# Nanobody design against ribose-5-phosphate isomerase

The target is a ribose-5-phosphate isomerase from Clostridiaceae, possibly a single domain of it. The site is a helical surface where aromatic side chains sit among charged ones. All structures and outcomes here are computed predictions, and none comes from an experiment.

Target sequence: MFCERKYENIINILCKAKGVSKKELMNVLEEEECEYLFFLLLKKYNCLDEERLMKDFNLKNVENKSKIAEEKFFVNHQFREGYFEVLNHIKKIG

Starting nanobody: QVQLVESGGGLVQAGDSLRLSCAASGLTSSIKTMGWFRQAPGREREFVASISVELGFTYGTDSVKGRFAISRDNAKNTMYLQMNSLKPEDTAVYYCAAARVFSTNDKYDYWGQGTQVTVSS

Folding the sequences together gives this model.
Amino acid sequence: MFCERKYENIINILCKAKGVSKKELMNVLEEEECEYLFFLLLKKYNCLDEERLMKDFNLKNVENKSKIAEEKFFVNHQFREGYFEVLNHIKKIG
Amino acid sequence: QVQLVESGGGLVQAGDSLRLSCAASGLTSSIKTMGWFRQAPGREREFVASISVELGFTYGTDSVKGRFAISRDNAKNTMYLQMNSLKPEDTAVYYCAAARVFSTNDKYDYWGQGTQVTVSS
């Protein structure tokens, strides 16, 4: 179930955490690990939508990349810790 | 105390589907991952698939990708393994397991007794 308000809140929280605008967030998401973390955060809150992400951020192959991100979560400790660090920021603001 | 009980095994023919269940009791908040393993006679126990308990993220080994799907019903504390397009090489005792870490192949702390799956050609 997609929630417009949660989607926008996650984006705003990420912008605040990174000290960037929404436009600058697009550049941050060009980095593979940042894109993967973004997908996992959106998946947790049931806001992962390929059409919306293409429209807002020009992100492609979302379903396949999110599966790769899930696998990376299980096999890469540093990536997993990065995910929880951002998730904790979201929960604090929340 | 964590207890895991597998069910749903049996004898099926190649190409059939089967769904295994793992009923869990005594799970604490320290349990991060549940998973399925299998062991054929004379072979080492091998990882099949895992699911993060709170997050629902999944990982499956290459040999079963596209055929097996792991899932979990949090309300019933039950994990499932949907097995499709079964092959004779899938014949094994299947075990469910639980771990206090997010890992695909590291130590799992708790194990079930296993359920037999036999796939005839």

Numbering runs sequentially along each chain, without an antibody scheme. In the starting binder's CDR2, L55 meets target F73 and F84, F57 lies against target L40, E70, F73 and Y83, and Y59 covers target E71 and F74. The backbone of binder T58 hydrogen-bonds to target E70. In CDR3, F102 contacts target F73, R80 and F84, while T104 rests on target F74. Framework K65 forms a salt bridge with target E71.

## 1. S52V/F102M

S52V/F102M ranks far worse than the starting design. Binder S52 only grazes target F74, whereas F102 sits against target F73, R80 and F84. The mutant cannot be placed reliably. Losing the ring is a plausible cause, but the branched valine may also contribute.

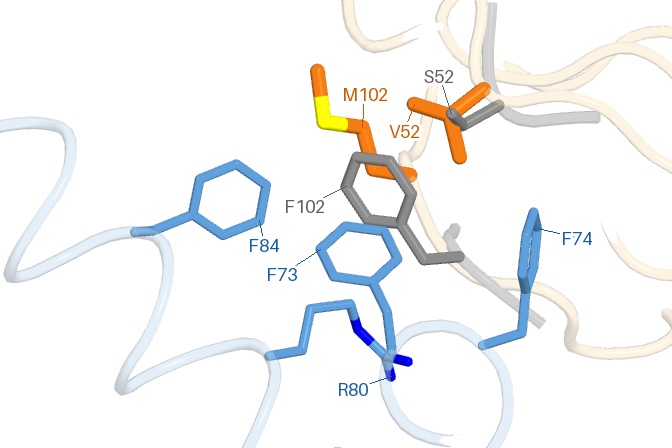
S52V/F102M near target F73, F74, R80 and F84, with old side chains gray, new ones orange and target residues blue. These views use one predicted model apiece and draw its polar contacts as dashes; only those that persist from model to model count as bonds in the text.

## 2. F57L/S103K

The predicted effect of F57L/S103K is strongly negative. Binder F57 spans target L40, E70, F73 and Y83, while S103 in CDR3 just brushes target F74. No dependable complex emerges for the mutant. Leucine may cover the patch poorly, or lysine may be unwelcome near target R80.

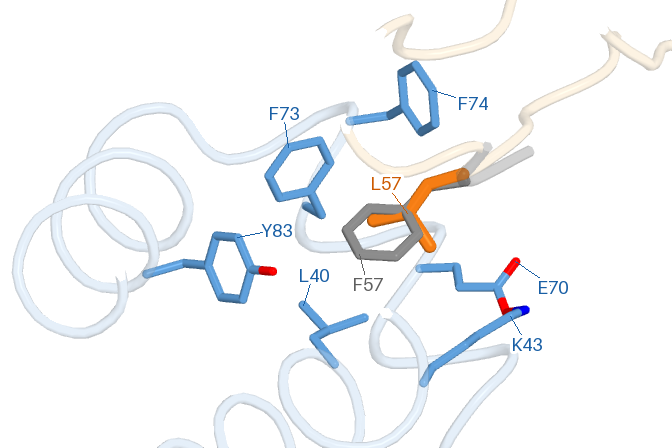
F57L among target L40, K43, E70, F73, F74 and Y83.

## 3. F102S

F102S is expected to be a weaker binder than the starting design. It removes the ring that meets target F73, R80 and F84, and the binding orientation becomes uncertain. A small hydroxyl side chain probably cannot replace a broad surface against two phenylalanines and an arginine.

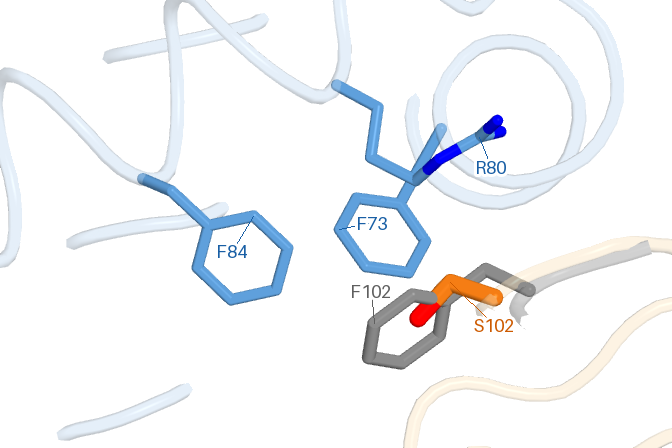
F102S beside target F73, R80 and F84.

## 4. T33S/V101S

T33S/V101S ranks better and becomes the current lead. Binder T33 in CDR1 skims target F74, V101 in CDR3 has no persistent contact, and neither serine engages the target steadily. Elsewhere, binder S50, L55 and F57 gain contact with target F74, K44 and K43, respectively, while binder T104 loses its packing against target F74. Smaller side chains may let the loops settle differently, though neither substitution can be credited alone.

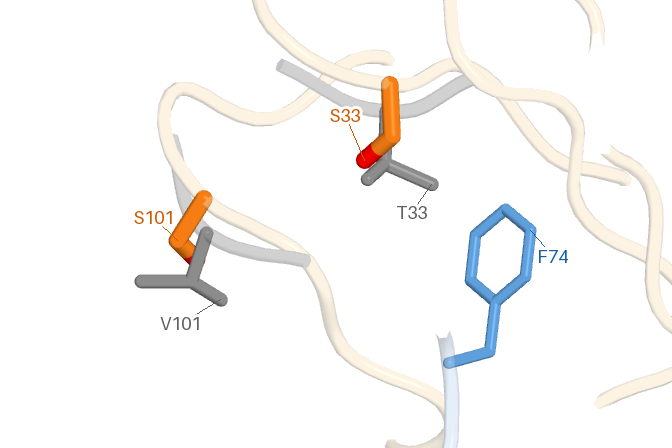
T33S/V101S shown with target F74.

## 5. L55E

L55E is superior by the score and joins the current lead. The leucine contacts target K44, F73, Y83 and F84, whereas glutamate keeps only F84, so packing does not explain the gain. A negative charge may suit the nearby target lysines, although no new salt bridge appears.

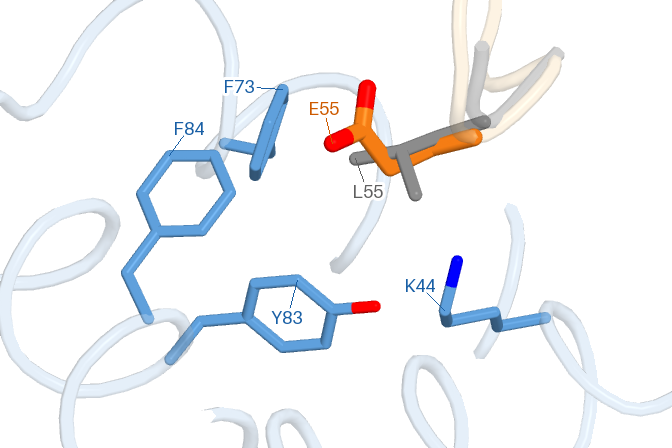
L55E near target K44, F73, Y83 and F84.

## 6. Y59F/F102W

Y59F/F102W ranks about level with the current lead and is not kept. Binder F59 retains the tyrosine's contacts with target E71, F74 and V75, and W102 still meets target F73, R80 and F84. Binder E55 picks up target F73, and binder F57 adds target F74. Both substituted positions appear to tolerate another aromatic residue.

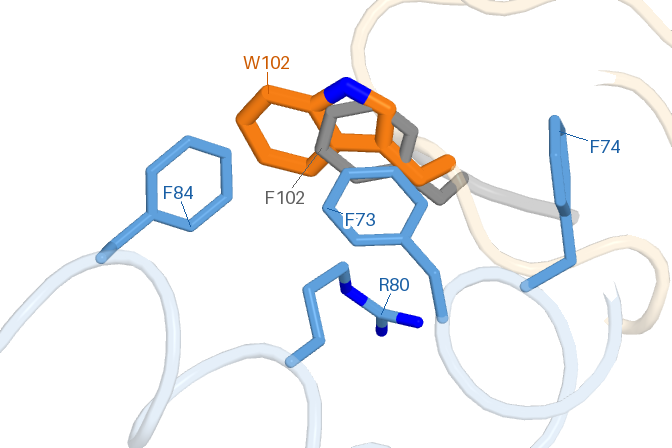
F102W beside target F73, F74, R80 and F84.

## 7. S50N/S52L

A much weaker binder is expected from S50N/S52L. In CDR2, N50 keeps the serine's contact with target F74, while L52 presses against target F73 and F74, which S52 only grazes. Binder E55 leaves target F84 for Y83 and a salt bridge with K44. Despite the added contacts, the larger side chains may crowd the target's rings.

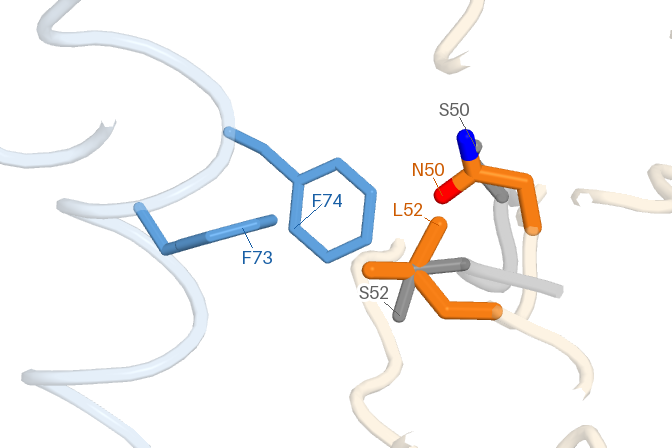
S50N/S52L next to target F73 and F74.

## 8. S33F/E55F

S33F/E55F is far inferior by the score. Binder position 33 goes from brushing target F74 to lying against F73 and F74. Position 55 extends from target F84 to K44, F73, Y83 and L87 as well, and binder T58 gains hydrogen bonding to target K67. However, binder F102 loses target F73, R80 and F84, suggesting that the new rings displace a more useful one.

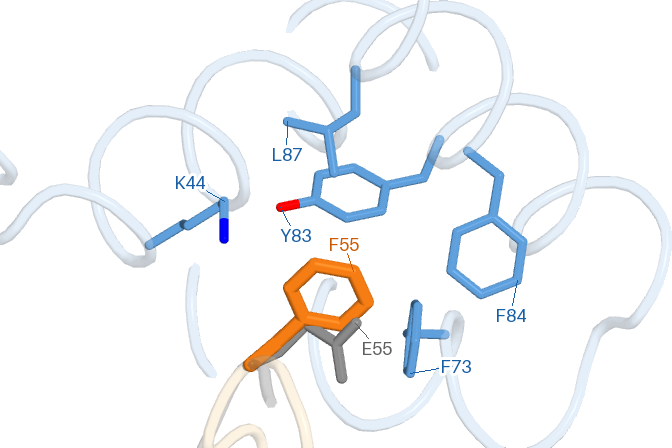
E55F among target K44, F73, Y83, F84 and L87.

## 9. R100E/F102L

R100E/F102L ranks worse than the current lead. Neither residue at CDR3 position 100 holds a lasting target contact. Binder L102 retains target F73, R80 and F84 and adds a backbone hydrogen bond to R80, while binder E55 gains target F73. These contacts do not explain the decline, which could reflect the lost ring or the charge reversal.

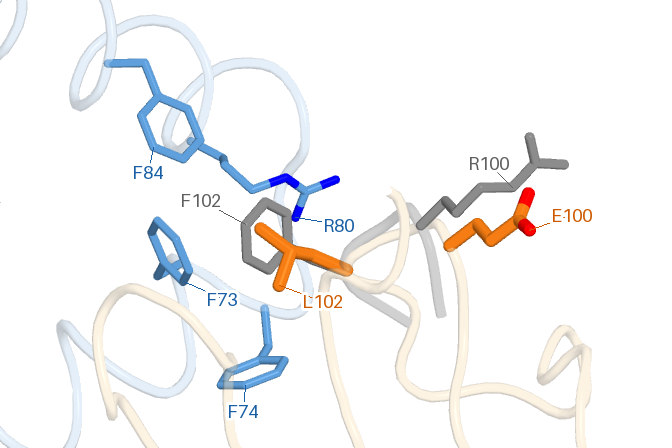
R100E/F102L shown with target F73, F74, R80 and F84.

## 10. Y59D

Y59D has a large negative predicted effect. The tyrosine covers target E71, F74 and V75, but aspartate scarcely reaches V75, and the binder shifts on the target. The likely costs are lost aromatic packing and a carboxylate introduced near target E71.

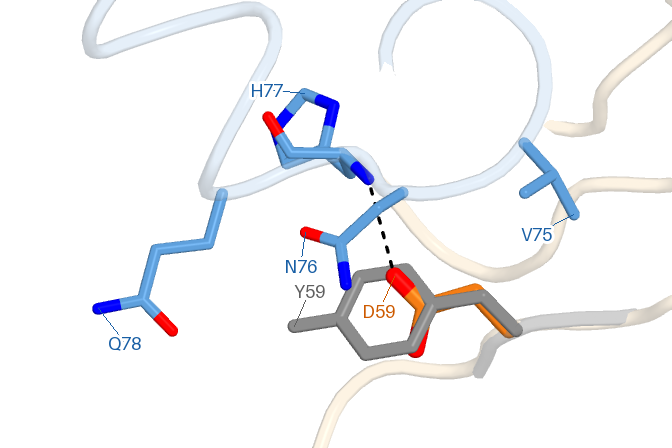
Y59D near target V75, N76, H77 and Q78, with the old binder overlaid on the new pose.

## 11. T58F

The predicted effect of T58F is roughly neutral, so the current lead keeps threonine. The backbone hydrogen bond to target E70 survives, and binder S52 and E55 gain packing with target F74 and F73, respectively. Position 58 appears to work through its main chain, which would explain its tolerance.

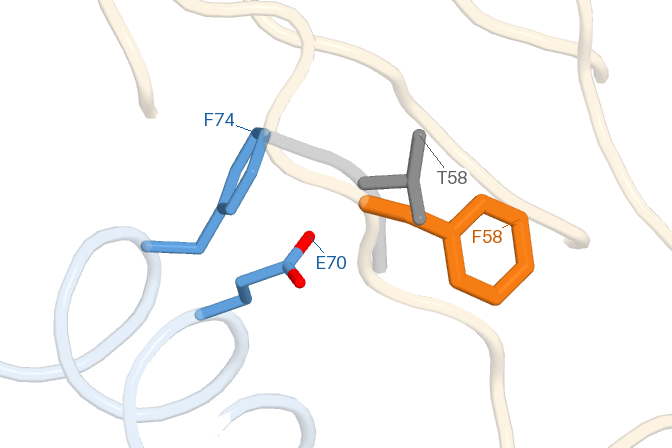
T58F near target E70 and F74.

## 12. F57W/T104P

F57W/T104P is expected to be a stronger binder and becomes the current lead. W57 meets the same target residues as F57: L40, K43, E70, F73 and Y83. Binder T104, by now back against target F74, gives way to a proline that only skims it. Binder S52 settles onto target F74, T58 gains a hydrogen bond to target K67, and E55 loses its packing with target F84. The indole may fill its patch more fully and proline may stiffen CDR3, but their contributions are not separated.

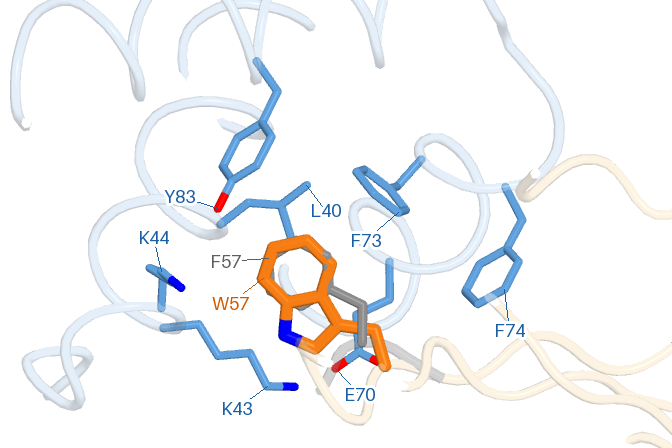
F57W among target L40, K43, K44, E70, F73, F74 and Y83.

## 13. I51V/E54T

I51V/E54T ranks far below the current lead. At CDR2 position 51, both residues make only glancing contact with target F74. Binder E54 forms a salt bridge with target K44, whereas T54 has no stable partner. The binder shifts, moving W57 from target L40, K43 and F73 to K67, E71 and F74. The salt bridge may hold CDR2 in register, although valine could also alter the loop's support.

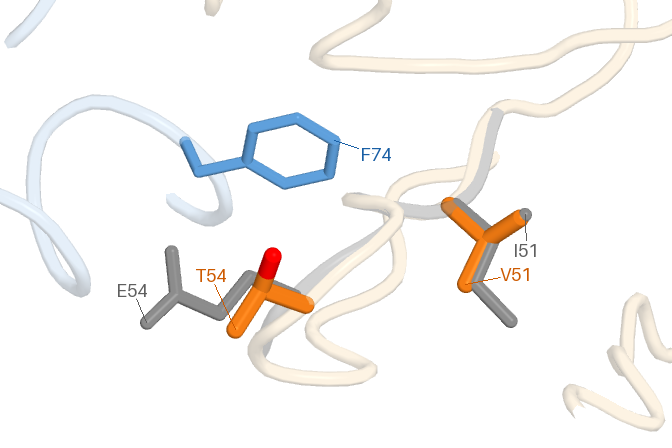
I51V/E54T with target F74, the old binder superimposed on the new pose.

## 14. E55M/F102Q

By the score, E55M/F102Q is greatly inferior. Binder E55 only brushes target F73 and F84, while F102 sits against both and R80. The mutant's placement is too uncertain to assign contacts. A polar amide is probably a poor replacement for the ring, and removing the charge at 55 may add to the cost.

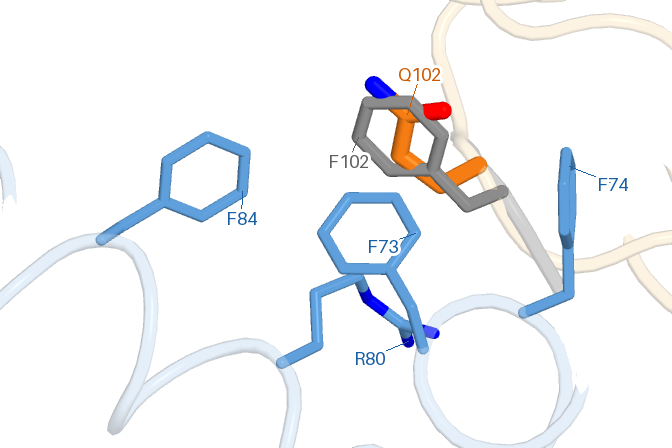
F102Q beside target F73, F74, R80 and F84.

## 15. F102S/S103P

F102S/S103P is predicted to be a far weaker binder. Binder S102 loses the phenylalanine's contact with target F84 and hardly reaches F73 and R80. Binder P103 rests against target F73, F74 and R80, where serine only grazes the last two. The neighboring proline apparently cannot compensate for the missing ring, and may itself distort the loop.

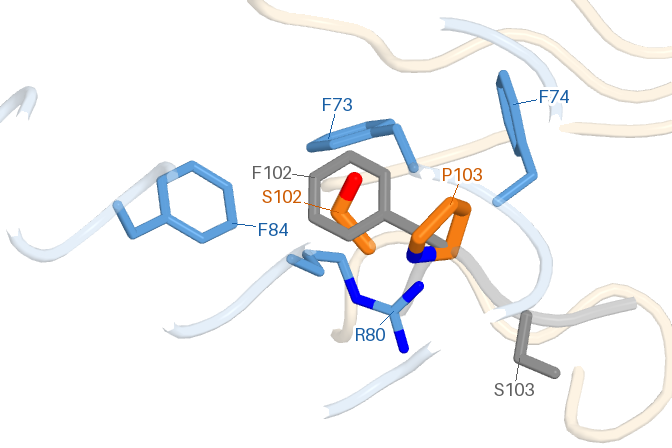
F102S/S103P near target F73, F74, R80 and F84.

## 16. I51P

I51P ranks far worse, leaving the current lead unchanged. The isoleucine has only marginal contact with target F74, yet the mutant yields no reliable binding geometry. Proline removes a backbone NH and restricts the chain, so it may deform the strand leading into the CDR2 loop.

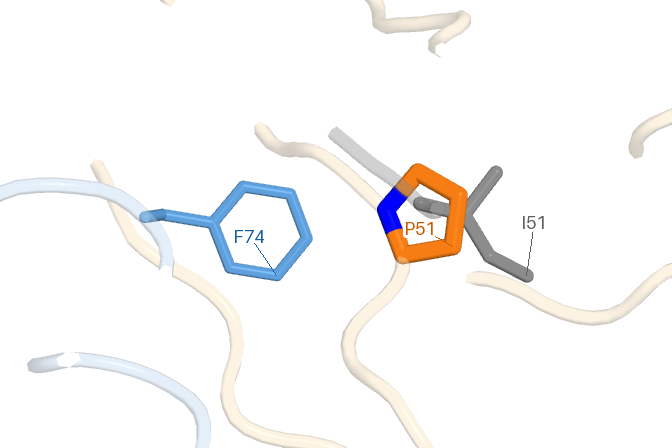
I51P near target F74, with the mutant overlaid on the earlier design's pose.

## The final design and what the target favors

The best design is mutant 12, which carries T33S/L55E/F57W/V101S/T104P. It ranks far better than the start, and its interface is predicted with confidence.

Final nanobody: QVQLVESGGGLVQAGDSLRLSCAASGLTSSIKSMGWFRQAPGREREFVASISVEEGWTYGTDSVKGRFAISRDNAKNTMYLQMNSLKPEDTAVYYCAAARSFSPNDKYDYWGQGTQVTVSS

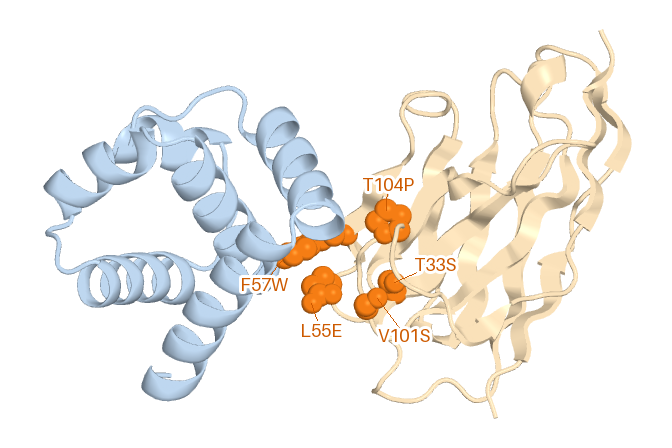
The final complex, with the target pale blue, the binder pale orange and side chains that differ from the start as orange spheres.

The predictions favor aromatic residues at binder positions 57, 59 and 102. W57 covers target L40, K43, E70, F73 and Y83, Y59 covers target E71, F74 and V75, and F102 covers target F73, R80 and F84. Phenylalanine at 59 and tryptophan at 102 are tolerated together.

Around these rings, the favored model has salt bridges from binder E54 to target K44 and from binder K65 to target E71. The backbone of binder T58 hydrogen-bonds to target K67 and E70. Glutamate is preferred to leucine at binder position 55. Serines at 33, 50, 52 and 101 and proline at 104 also belong to the favored design, though the evidence comes only from paired substitutions, as it does for W57 and E54.

The predictions argue against nonaromatic residues at binder position 102, aspartate at 59 and proline at 51. Less certainly, they disfavor leucine at 57, losing the acid at 54, and extra bulk at 33, 50 and 52, even when that bulk creates new contacts.